# Antibody Fv designs against ClpS

The target is the bacterial ATP-dependent Clp protease adapter protein ClpS.

Target sequence: MVAKGSDFETEIKEEIIVAEPRRFKVILLNDDYSTMDFVVEVLMVIFNKNFDEALGVMLKVHNEGRGVCGIYPYDVAETKVSQVKKKAEESGFPLRAILEEC

Starting Fv, with heavy (HC) and light (LC) chains each numbered sequentially: VH: EVQLVESGGGLVQPGGSLRLSCAASGFAFSKAEMNWVRQAPGKGLEWVGQIFTKAHSYTTHYAESVKGRFTISRDDSKNSLYLQMNSLKTEDTAVYYCARFPKNISGKSAYWGQGTTVTVSS VL: DIVMTQTPLSLSVTPGQPASISCKSSQSVQNRSGITFLNWVLQKPGQSPQRLIYEVSYRDSGVPDRFSGSGSGTDFTLKISRVEAEDVGVYYCMQNLELPTFGQGTKLEIK

The predicted pose of the binder on its target:
């Protein structure tokens, strides 16, 4: 029965090693206080969008309630969410981003 | 349910003073720029002034017709907006509304109160 | 200050007929992101004002689709495709790109 324990751990390690990195959408959410210009600024500064790209995402948030800012591995996506929160707080806005696994 | 409820209107003599209040509920008042708008009897809407949030240092702006006589303030802990009116003139006779004119990402959340009447008469 | 000019200042309309109100701004009311801060506000008799249209053409919640806004640059229009008795009141265009300003108002009556 020792061999079963070793096979189980080996199988778990191989599965982890082979597993593709999980990817997450970072999504901006609509709110009743953040300005459209601030949302464009966030998209350009934090998500490296050019103006036309940032406008497109901002309009999705405006029209649909949410907009995808980018797709990243978990640690990068979490960092982006934190950067949005920090920049929004510094500017006095409740703008939020969330993660959704792809 | 958003509510904006103005109070403090009344009859006052020219040269007098009056303080209007607007009690807000049902939204994050401290994050909203707020406005005063007035309407003289039988006339249109006239913007009076605005006050920004704490994040913008409570900056205020006024219509030229009231500049130097009216002062807008707010108390975010009480969800309250104020209009201090000094050196009142007969042309200040109006219904006074507090209002929110949003420029926010949702486009939603435009609010108007029910108004309070100020009459400036000899 | 941005001056808002409405025409006509008074309309008398037979029920079921269309109505059109023009609003001109003295300068652009569009921000750097291309959003035009042009609103239409209705004040029904004895009531507080209420917003109908924001950003030129977006209807607020509960506003019937017979109301439509259009325009570009400095020229804007509110149209009512079929006027109903409940539509009586005074219509204001209003900008809030900068210090808010209102048009003079257009009184809509049923004849």
């Amino acid at each position: 029965m020792v061999a079963k324990g070793s096979d189980f751990e080996t199988e778990i390690k191989e599965e982890i090693i082979v597993a593709e990195p999980r990817r997450f959408k970072v999504i901006l959410l609509n709110d009743d206080y953040s300005t459209m210009d601030f949302v464009v600024e966030v998209l350009m500064v934090i998500f490296n969008k050019n103006f036309d790209e940032a406008l497109g995402v901002m309009l999705k948030v405006h029209n649909e309630g949410r907009g995808v800012c980018g797709i990243y591995p978990y640690d990068v996506a979490e960092t982006k969410v934190s950067q949005v929160k920090k920049k929004a707080e510094e500017s006095g806005f409740p703008l939020r981003a969330i993660l959704e696994e792809c | 349910e958003v509510q904006l409820v103005e109070s403090g209107g009344g009859l006052v003599q020219p040269g007098g003073s009056l303080r209007l209040s607007c009690a807000a509920s049902g939204f994050a008042f401290s994050k909203a720029e707020m406005n005063w708008v007035r309407q003289a009897p039988g006339k249109g809407l006239e913007w009076v002034g605005q006050i920004f949030t704490k994040a913008h240092s409570y900056t205020t702006h006024y219509a030229e017709s009231v500049k130097g006589r009216f002062t807008i303030s707010r108390d975010d802990s009480k969800n309250s907006l104020y209009l201090q009116m000094n050196s009142l003139k007969t042309e200040d006779t109006a219904v006074y509304y507090c209002a929110r004119f949003p420029k926010n990402i949702s486009g939603k959340s435009a609010y108007w109160g029910q108004g309070t009447t100020v009459t400036v008469s000899s | 200050d941005i001056v808002m000019t409405q025409t006509p200042l008074s309309l008398s309309v037979t029920p079921g007929q269309p109505a059109s109100i023009s609003c001109k701004s003295s300068q652009s009311v569009q921000n750097r992101s291309g959003i035009t801060f042009l609103n239409w506000v209705l004040q029904k008799p004895g009531q507080s004002p209420q917003r109908l249209i924001y950003e030129v053409s977006y209807r607020d919640s509960g506003v019937p689709d017979r109301f439509s806004g259009s325009g570009s640059g400095t020229d804007f229009t509110l149209k009512i495709s079929r006027v109903e008795a409940e539509d009586v009141g005074v219509y204001y265009c209003m900008q809030n790109l900068e210090l808010p300003t209102f048009g003079q108002g257009t009184k809509l009556e049923i004849k």

All structures and effects on binding are computed predictions, not measurements.

## CDR-H3 and CDR-L1

The first design pairs HC S106N with LC I35W. HC S106 hydrogen-bonds to ClpS N30, D31 and D32, while LC I35 rests against ClpS M36. The binder bearing both swaps is predicted to stick worse than the start. No reliable pose emerges; either larger side chain could be crowding its site.

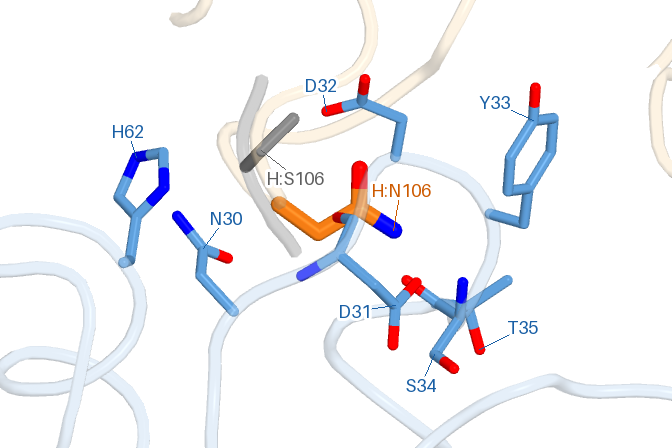
HC S106N overlaid on the earlier pose near ClpS N30, D31 and D32, with the old side chain gray, the new one orange and the target blue. These views use one predicted model apiece and draw its polar contacts as dashes; the discussion ignores those that don't recur across predictions.

HC G107D replaces a glycine that grazes ClpS H62. Binding drops relative to the start, per the model. The complex is uncertain, but the loop may need glycine's small size or backbone freedom.

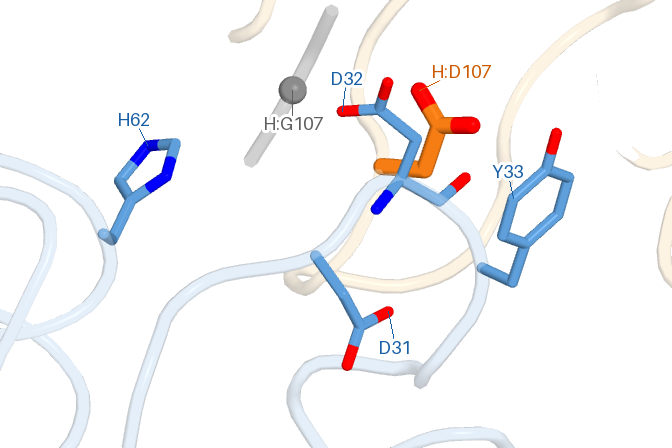
HC G107D overlaid on the earlier pose near ClpS D31, D32 and H62.

HC G107V changes the same glycine, alongside LC S33D, which replaces a serine hydrogen-bonded to ClpS D37. This form is expected to grip less tightly than the start. It has no dependable pose, so loop strain from valine and repulsion between the aspartates are only possibilities.

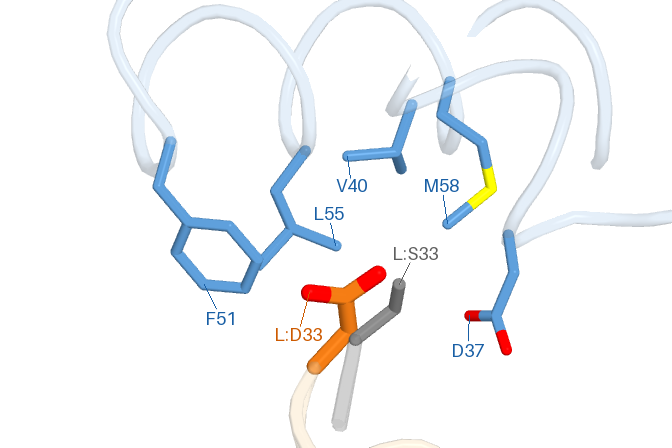
LC S33D overlaid on the earlier pose near ClpS D37, V40 and L55.

HC K103Y puts an aromatic ring in place of a lysine that brushes ClpS T35 and M36. The swap weakens predicted binding. The model cannot place this variant reliably, and lysine's marginal contacts do not explain the loss.

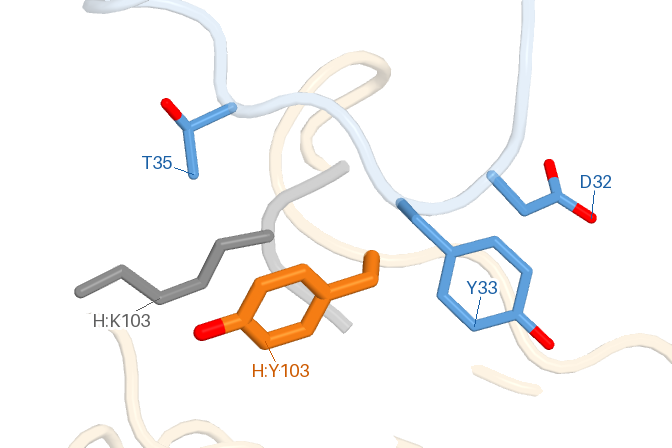
HC K103Y beside ClpS D32, Y33 and T35.

HC G107Q and LC S33N put amides at the glycine near ClpS H62 and the serine bonded to ClpS D37. The binder bearing them is predicted to stick worse than the start, which remains the best design so far. Its pose is unresolved. A need for glycine would again fit, though asparagine may contribute.

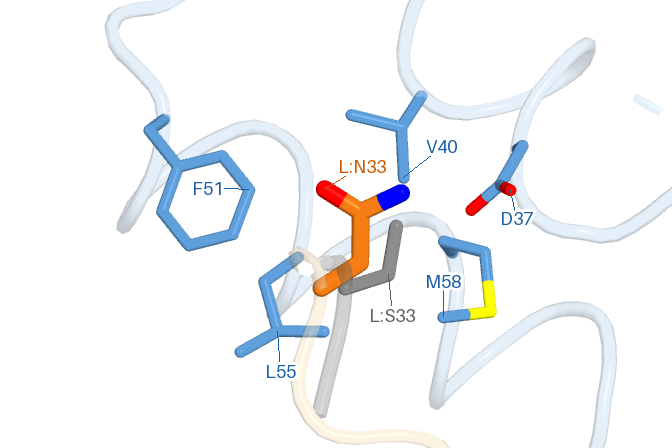
LC S33N overlaid on the earlier pose near ClpS D37, L55 and M58.

HC N104L comes with LC N31H. HC N104 hydrogen-bonds to the backbone of ClpS D31 and D32 and lies against D32 and Y33; LC N31 only skims ClpS D37. Modelled binding drops. No clear pose results. Leucine's side chain cannot hydrogen-bond, which may matter, but the swaps are not separated.

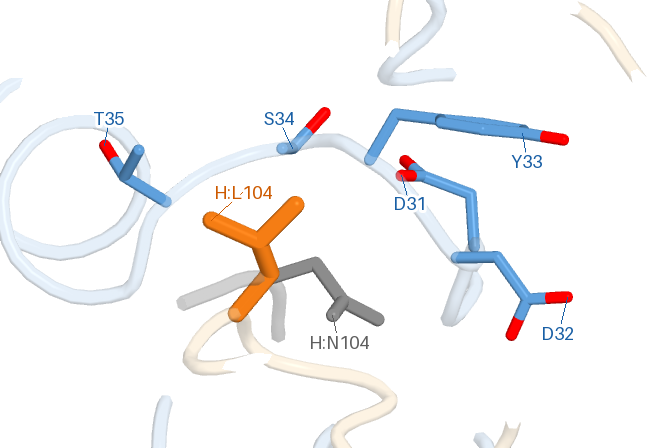
HC N104L beside ClpS D31, D32 and Y33.

## Around ClpS H62 and its neighbouring loop

LC Y58K, in CDR-L2, replaces a tyrosine hydrogen-bonded to ClpS N63. The lysine form is predicted to grip far more tightly than the start and becomes the best design so far. LC K58 bonds to both ClpS H62 and N63, probably because its flexible chain brings an amino group within reach of both helical residues.

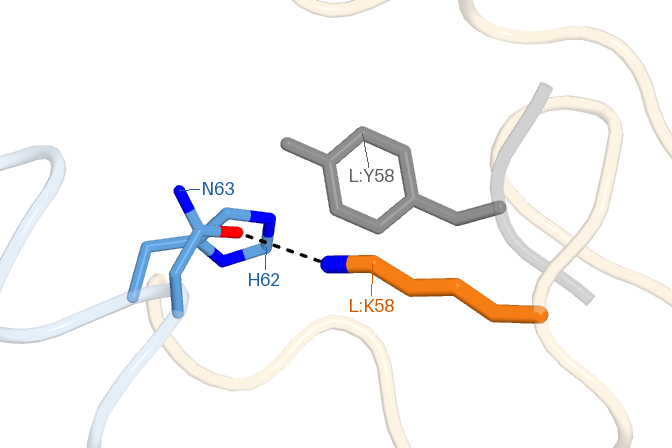
LC Y58K beside ClpS H62 and N63.

With LC K58 carried forward, HC S106H replaces the serine bonded to ClpS N30, D31 and D32. The swap greatly weakens computed binding. There is no trustworthy pose, but the ring may be too bulky where the loops meet backbone to backbone.

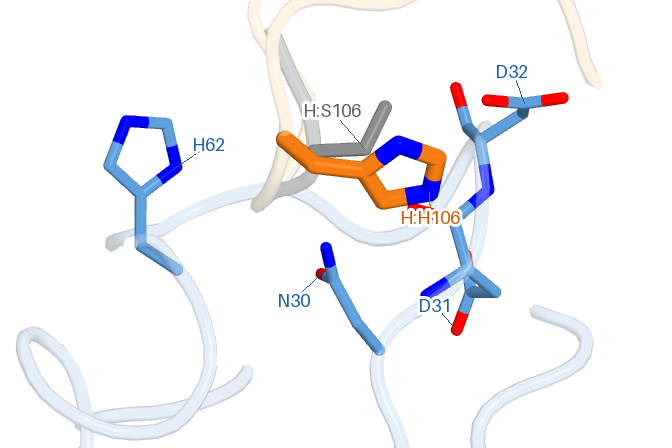
HC S106H beside ClpS N30, D31, D32 and H62.

## The ClpS helical face and the loop around Y33

HC H56W and LC S33L are made together. In the best design so far, HC H56 in CDR-H2 just reaches ClpS F93, and LC S33 lightly touches ClpS L55, M58 and L59. The binder bearing both is predicted to stick far better, and both are carried forward.

LC L33 nestles against ClpS M36, D37, V40, F51, L55 and M58, while HC W56 makes no lasting contact. Elsewhere, HC S109 gains packing against ClpS D32, and LC I35 loses it against ClpS L59. Leucine covering a largely hydrophobic patch is the likely explanation, although it is not tested alone.

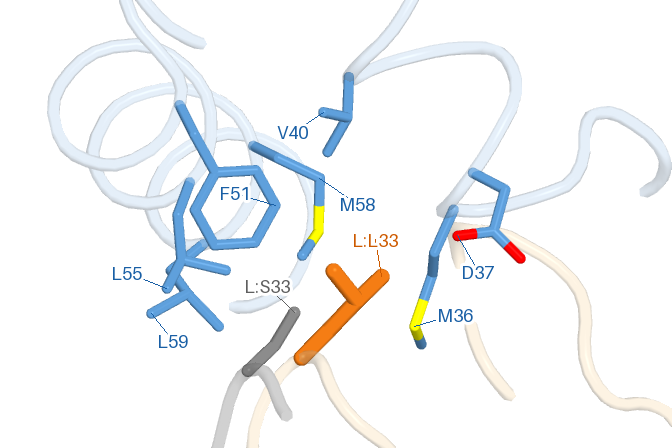
LC S33L among ClpS M36, V40, F51, L55 and M58.

HC F27M changes a CDR-H1 residue that grazes ClpS Y33, and its partner HC N104Y removes the amide bonded to the ClpS D31 and D32 backbone. Binding falls steeply against the best design so far, per the model.

HC M27 still only grazes ClpS Y33. HC Y104 spreads over ClpS D32 through T35 without the old hydrogen bonds, and the HC S106 side chain loses its bond to the ClpS D31 backbone. HC K31, A32 and S106 gain packing on ClpS P94, Y33 and D32, respectively. Extra packing seems a poor substitute for polar bonds here.

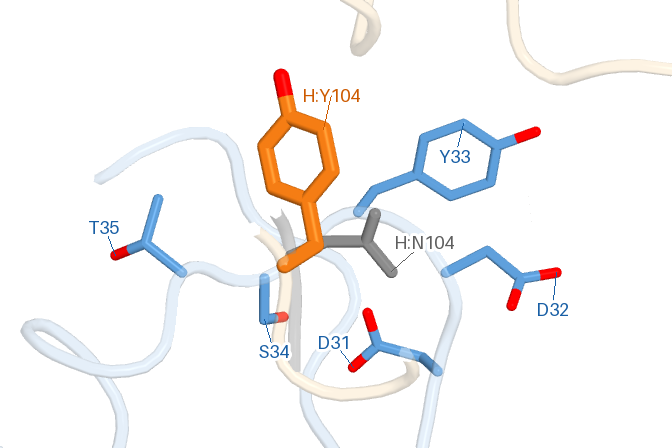
HC N104Y along ClpS D31 through T35.

The next design combines HC K31T and HC S106T. The lysine leans on ClpS Y33 and bonds to the ClpS G92 backbone; the serine bonds to ClpS N30, D31 and D32. This form is expected to grip far less tightly. Without a settled pose, lost lysine reach and crowding by the added methyl at HC 106 are both plausible.

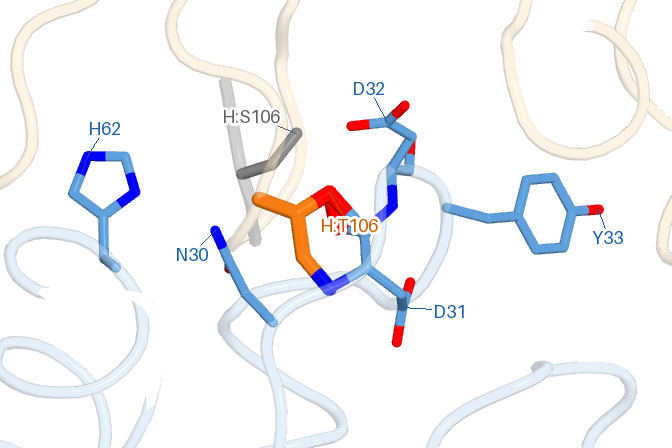
HC S106T beside ClpS N30, D31 and D32.

HC I105T alters a residue seated among ClpS D31, S34, M36, V39, M58, V61 and H62, with its backbone bonded to S34 and H62. The swap sharply weakens predicted binding. The pose becomes uncertain. A smaller, polar threonine probably underfills this largely hydrophobic pocket.

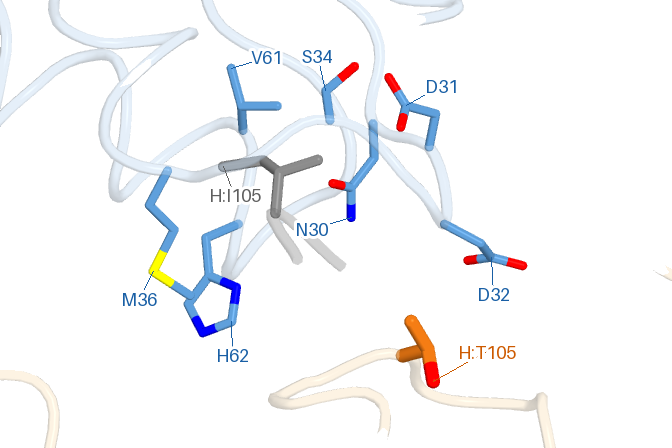
HC I105T overlaid on the earlier pose near ClpS S34, M36, V61 and H62.

HC W56H restores histidine where tryptophan has no steady contact, while HC N104S shortens the residue bonded to the ClpS D31 and D32 backbone. Modelled binding rises, making this the best design so far, with LC L33 and K58 retained.

HC H56 has no steady contact either. HC S104 keeps the bond to ClpS D32 and the packing on D32 and Y33, but gives up the D31 bond. These contacts do not explain the gain, though serine may fit the loop more easily. Tryptophan appears dispensable.

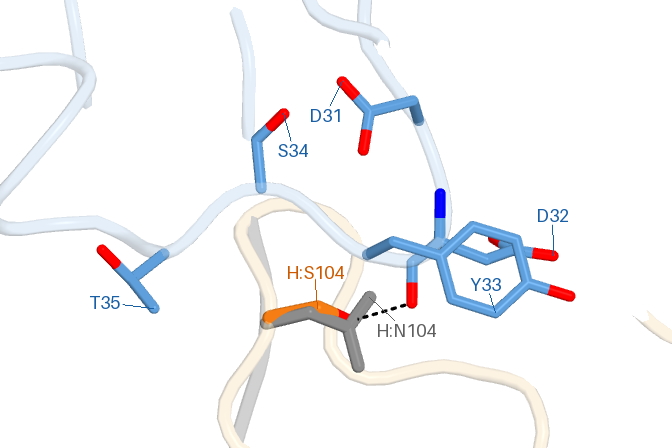
HC N104S beside ClpS D31, D32 and Y33.

From that design, HC S104Y replaces the serine bonded to ClpS D32, and LC L33M replaces the leucine on the helical patch. This form is predicted to grip much less tightly.

HC Y104 again covers ClpS D32 through T35 without hydrogen bonding, and LC M33 keeps leucine's contacts except ClpS F51. HC S106 trades its side-chain bond to ClpS D31 for packing on D32. HC I105 and S109 lose packing on ClpS M36 and D32, respectively, while LC I35 gains ClpS L59. Both HC Y104 designs suggest that the ring unsettles CDR-H3, though neither isolates it.

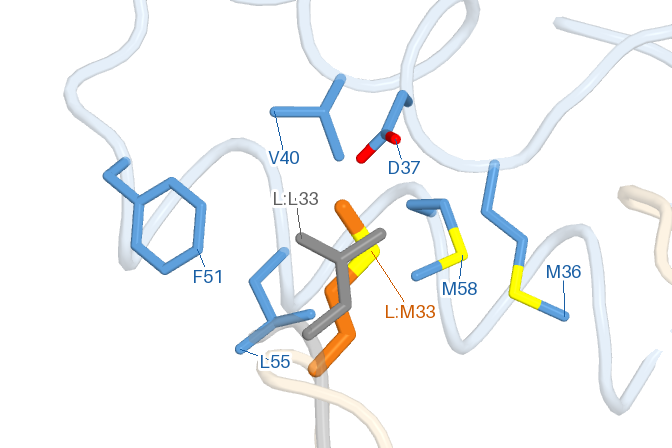
LC L33M among ClpS M36, V40, F51, L55 and M58.

## The CDR-H3 tip at ClpS N30 to D32

HC S106H is now made in the design carrying HC S104 and LC L33, again replacing the serine bonded to ClpS N30, D31 and D32. The swap greatly weakens predicted binding. Histidine packs on those residues and keeps the bonds, except the one from side chain to D31 backbone. HC S109 also stops packing on ClpS D32. Serine's compact hydroxyl probably suits this space better.

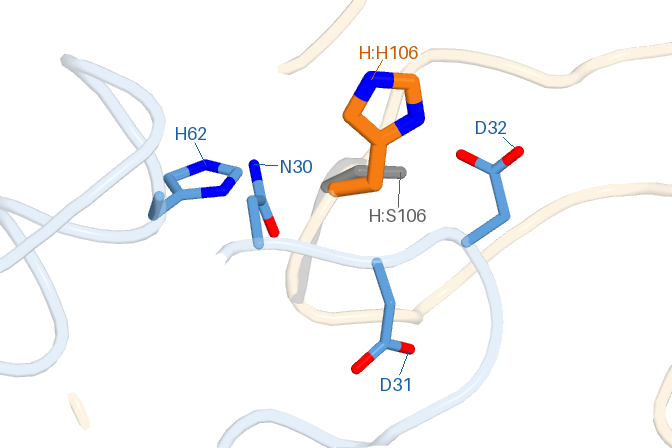
HC S106H beside ClpS N30, D31 and D32.

HC S106V and HC G107E replace that same serine and the glycine near ClpS H62. The binder bearing them is predicted to stick far worse than the best design so far. No reliable pose is found; losing the hydroxyl and adding bulk and charge near an acidic loop could both contribute.

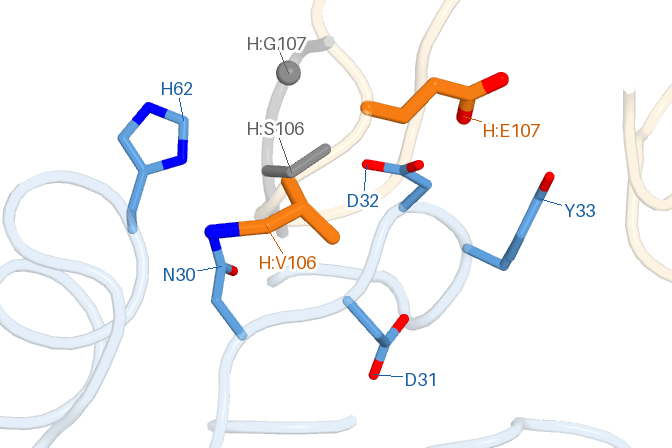
HC S106V and HC G107E near ClpS N30, D31, D32 and H62.

## The whole interface

The best design overall carries HC N104S, LC S33L and LC Y58K, and is predicted to bind far better than the start, in a confidently modelled pose.

Its sequence: VH: EVQLVESGGGLVQPGGSLRLSCAASGFAFSKAEMNWVRQAPGKGLEWVGQIFTKAHSYTTHYAESVKGRFTISRDDSKNSLYLQMNSLKTEDTAVYYCARFPKSISGKSAYWGQGTTVTVSS VL: DIVMTQTPLSLSVTPGQPASISCKSSQSVQNRLGITFLNWVLQKPGQSPQRLIYEVSKRDSGVPDRFSGSGSGTDFTLKISRVEAEDVGVYYCMQNLELPTFGQGTKLEIK

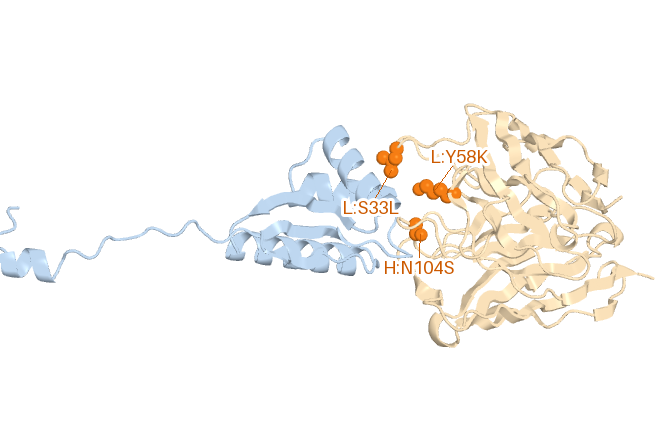
The final complex, with ClpS pale blue, the binder pale orange and side chains that differ from the start as orange spheres.

The predictions favor a CDR-H3 with hydrophobic isoleucine at HC 105, flanked by small polar serines at HC 104 and 106, with glycine at HC 107. HC A28, K31, R100 and S109 support it around ClpS D32 and Y33. On the light chain, they favor leucine at LC 33 for the hydrophobic helical patch and lysine at LC 58 for ClpS H62 and N63. LC R32 adds a salt bridge to ClpS D37, LC I35 rests on ClpS M36, and LC E55 bonds to ClpS H62.

They argue against tyrosine at HC 103, threonine at HC 105, anything larger than serine at HC 106 and replacing HC G107. Bulky residues at HC 104 also look unfavorable, although that evidence comes only from paired swaps.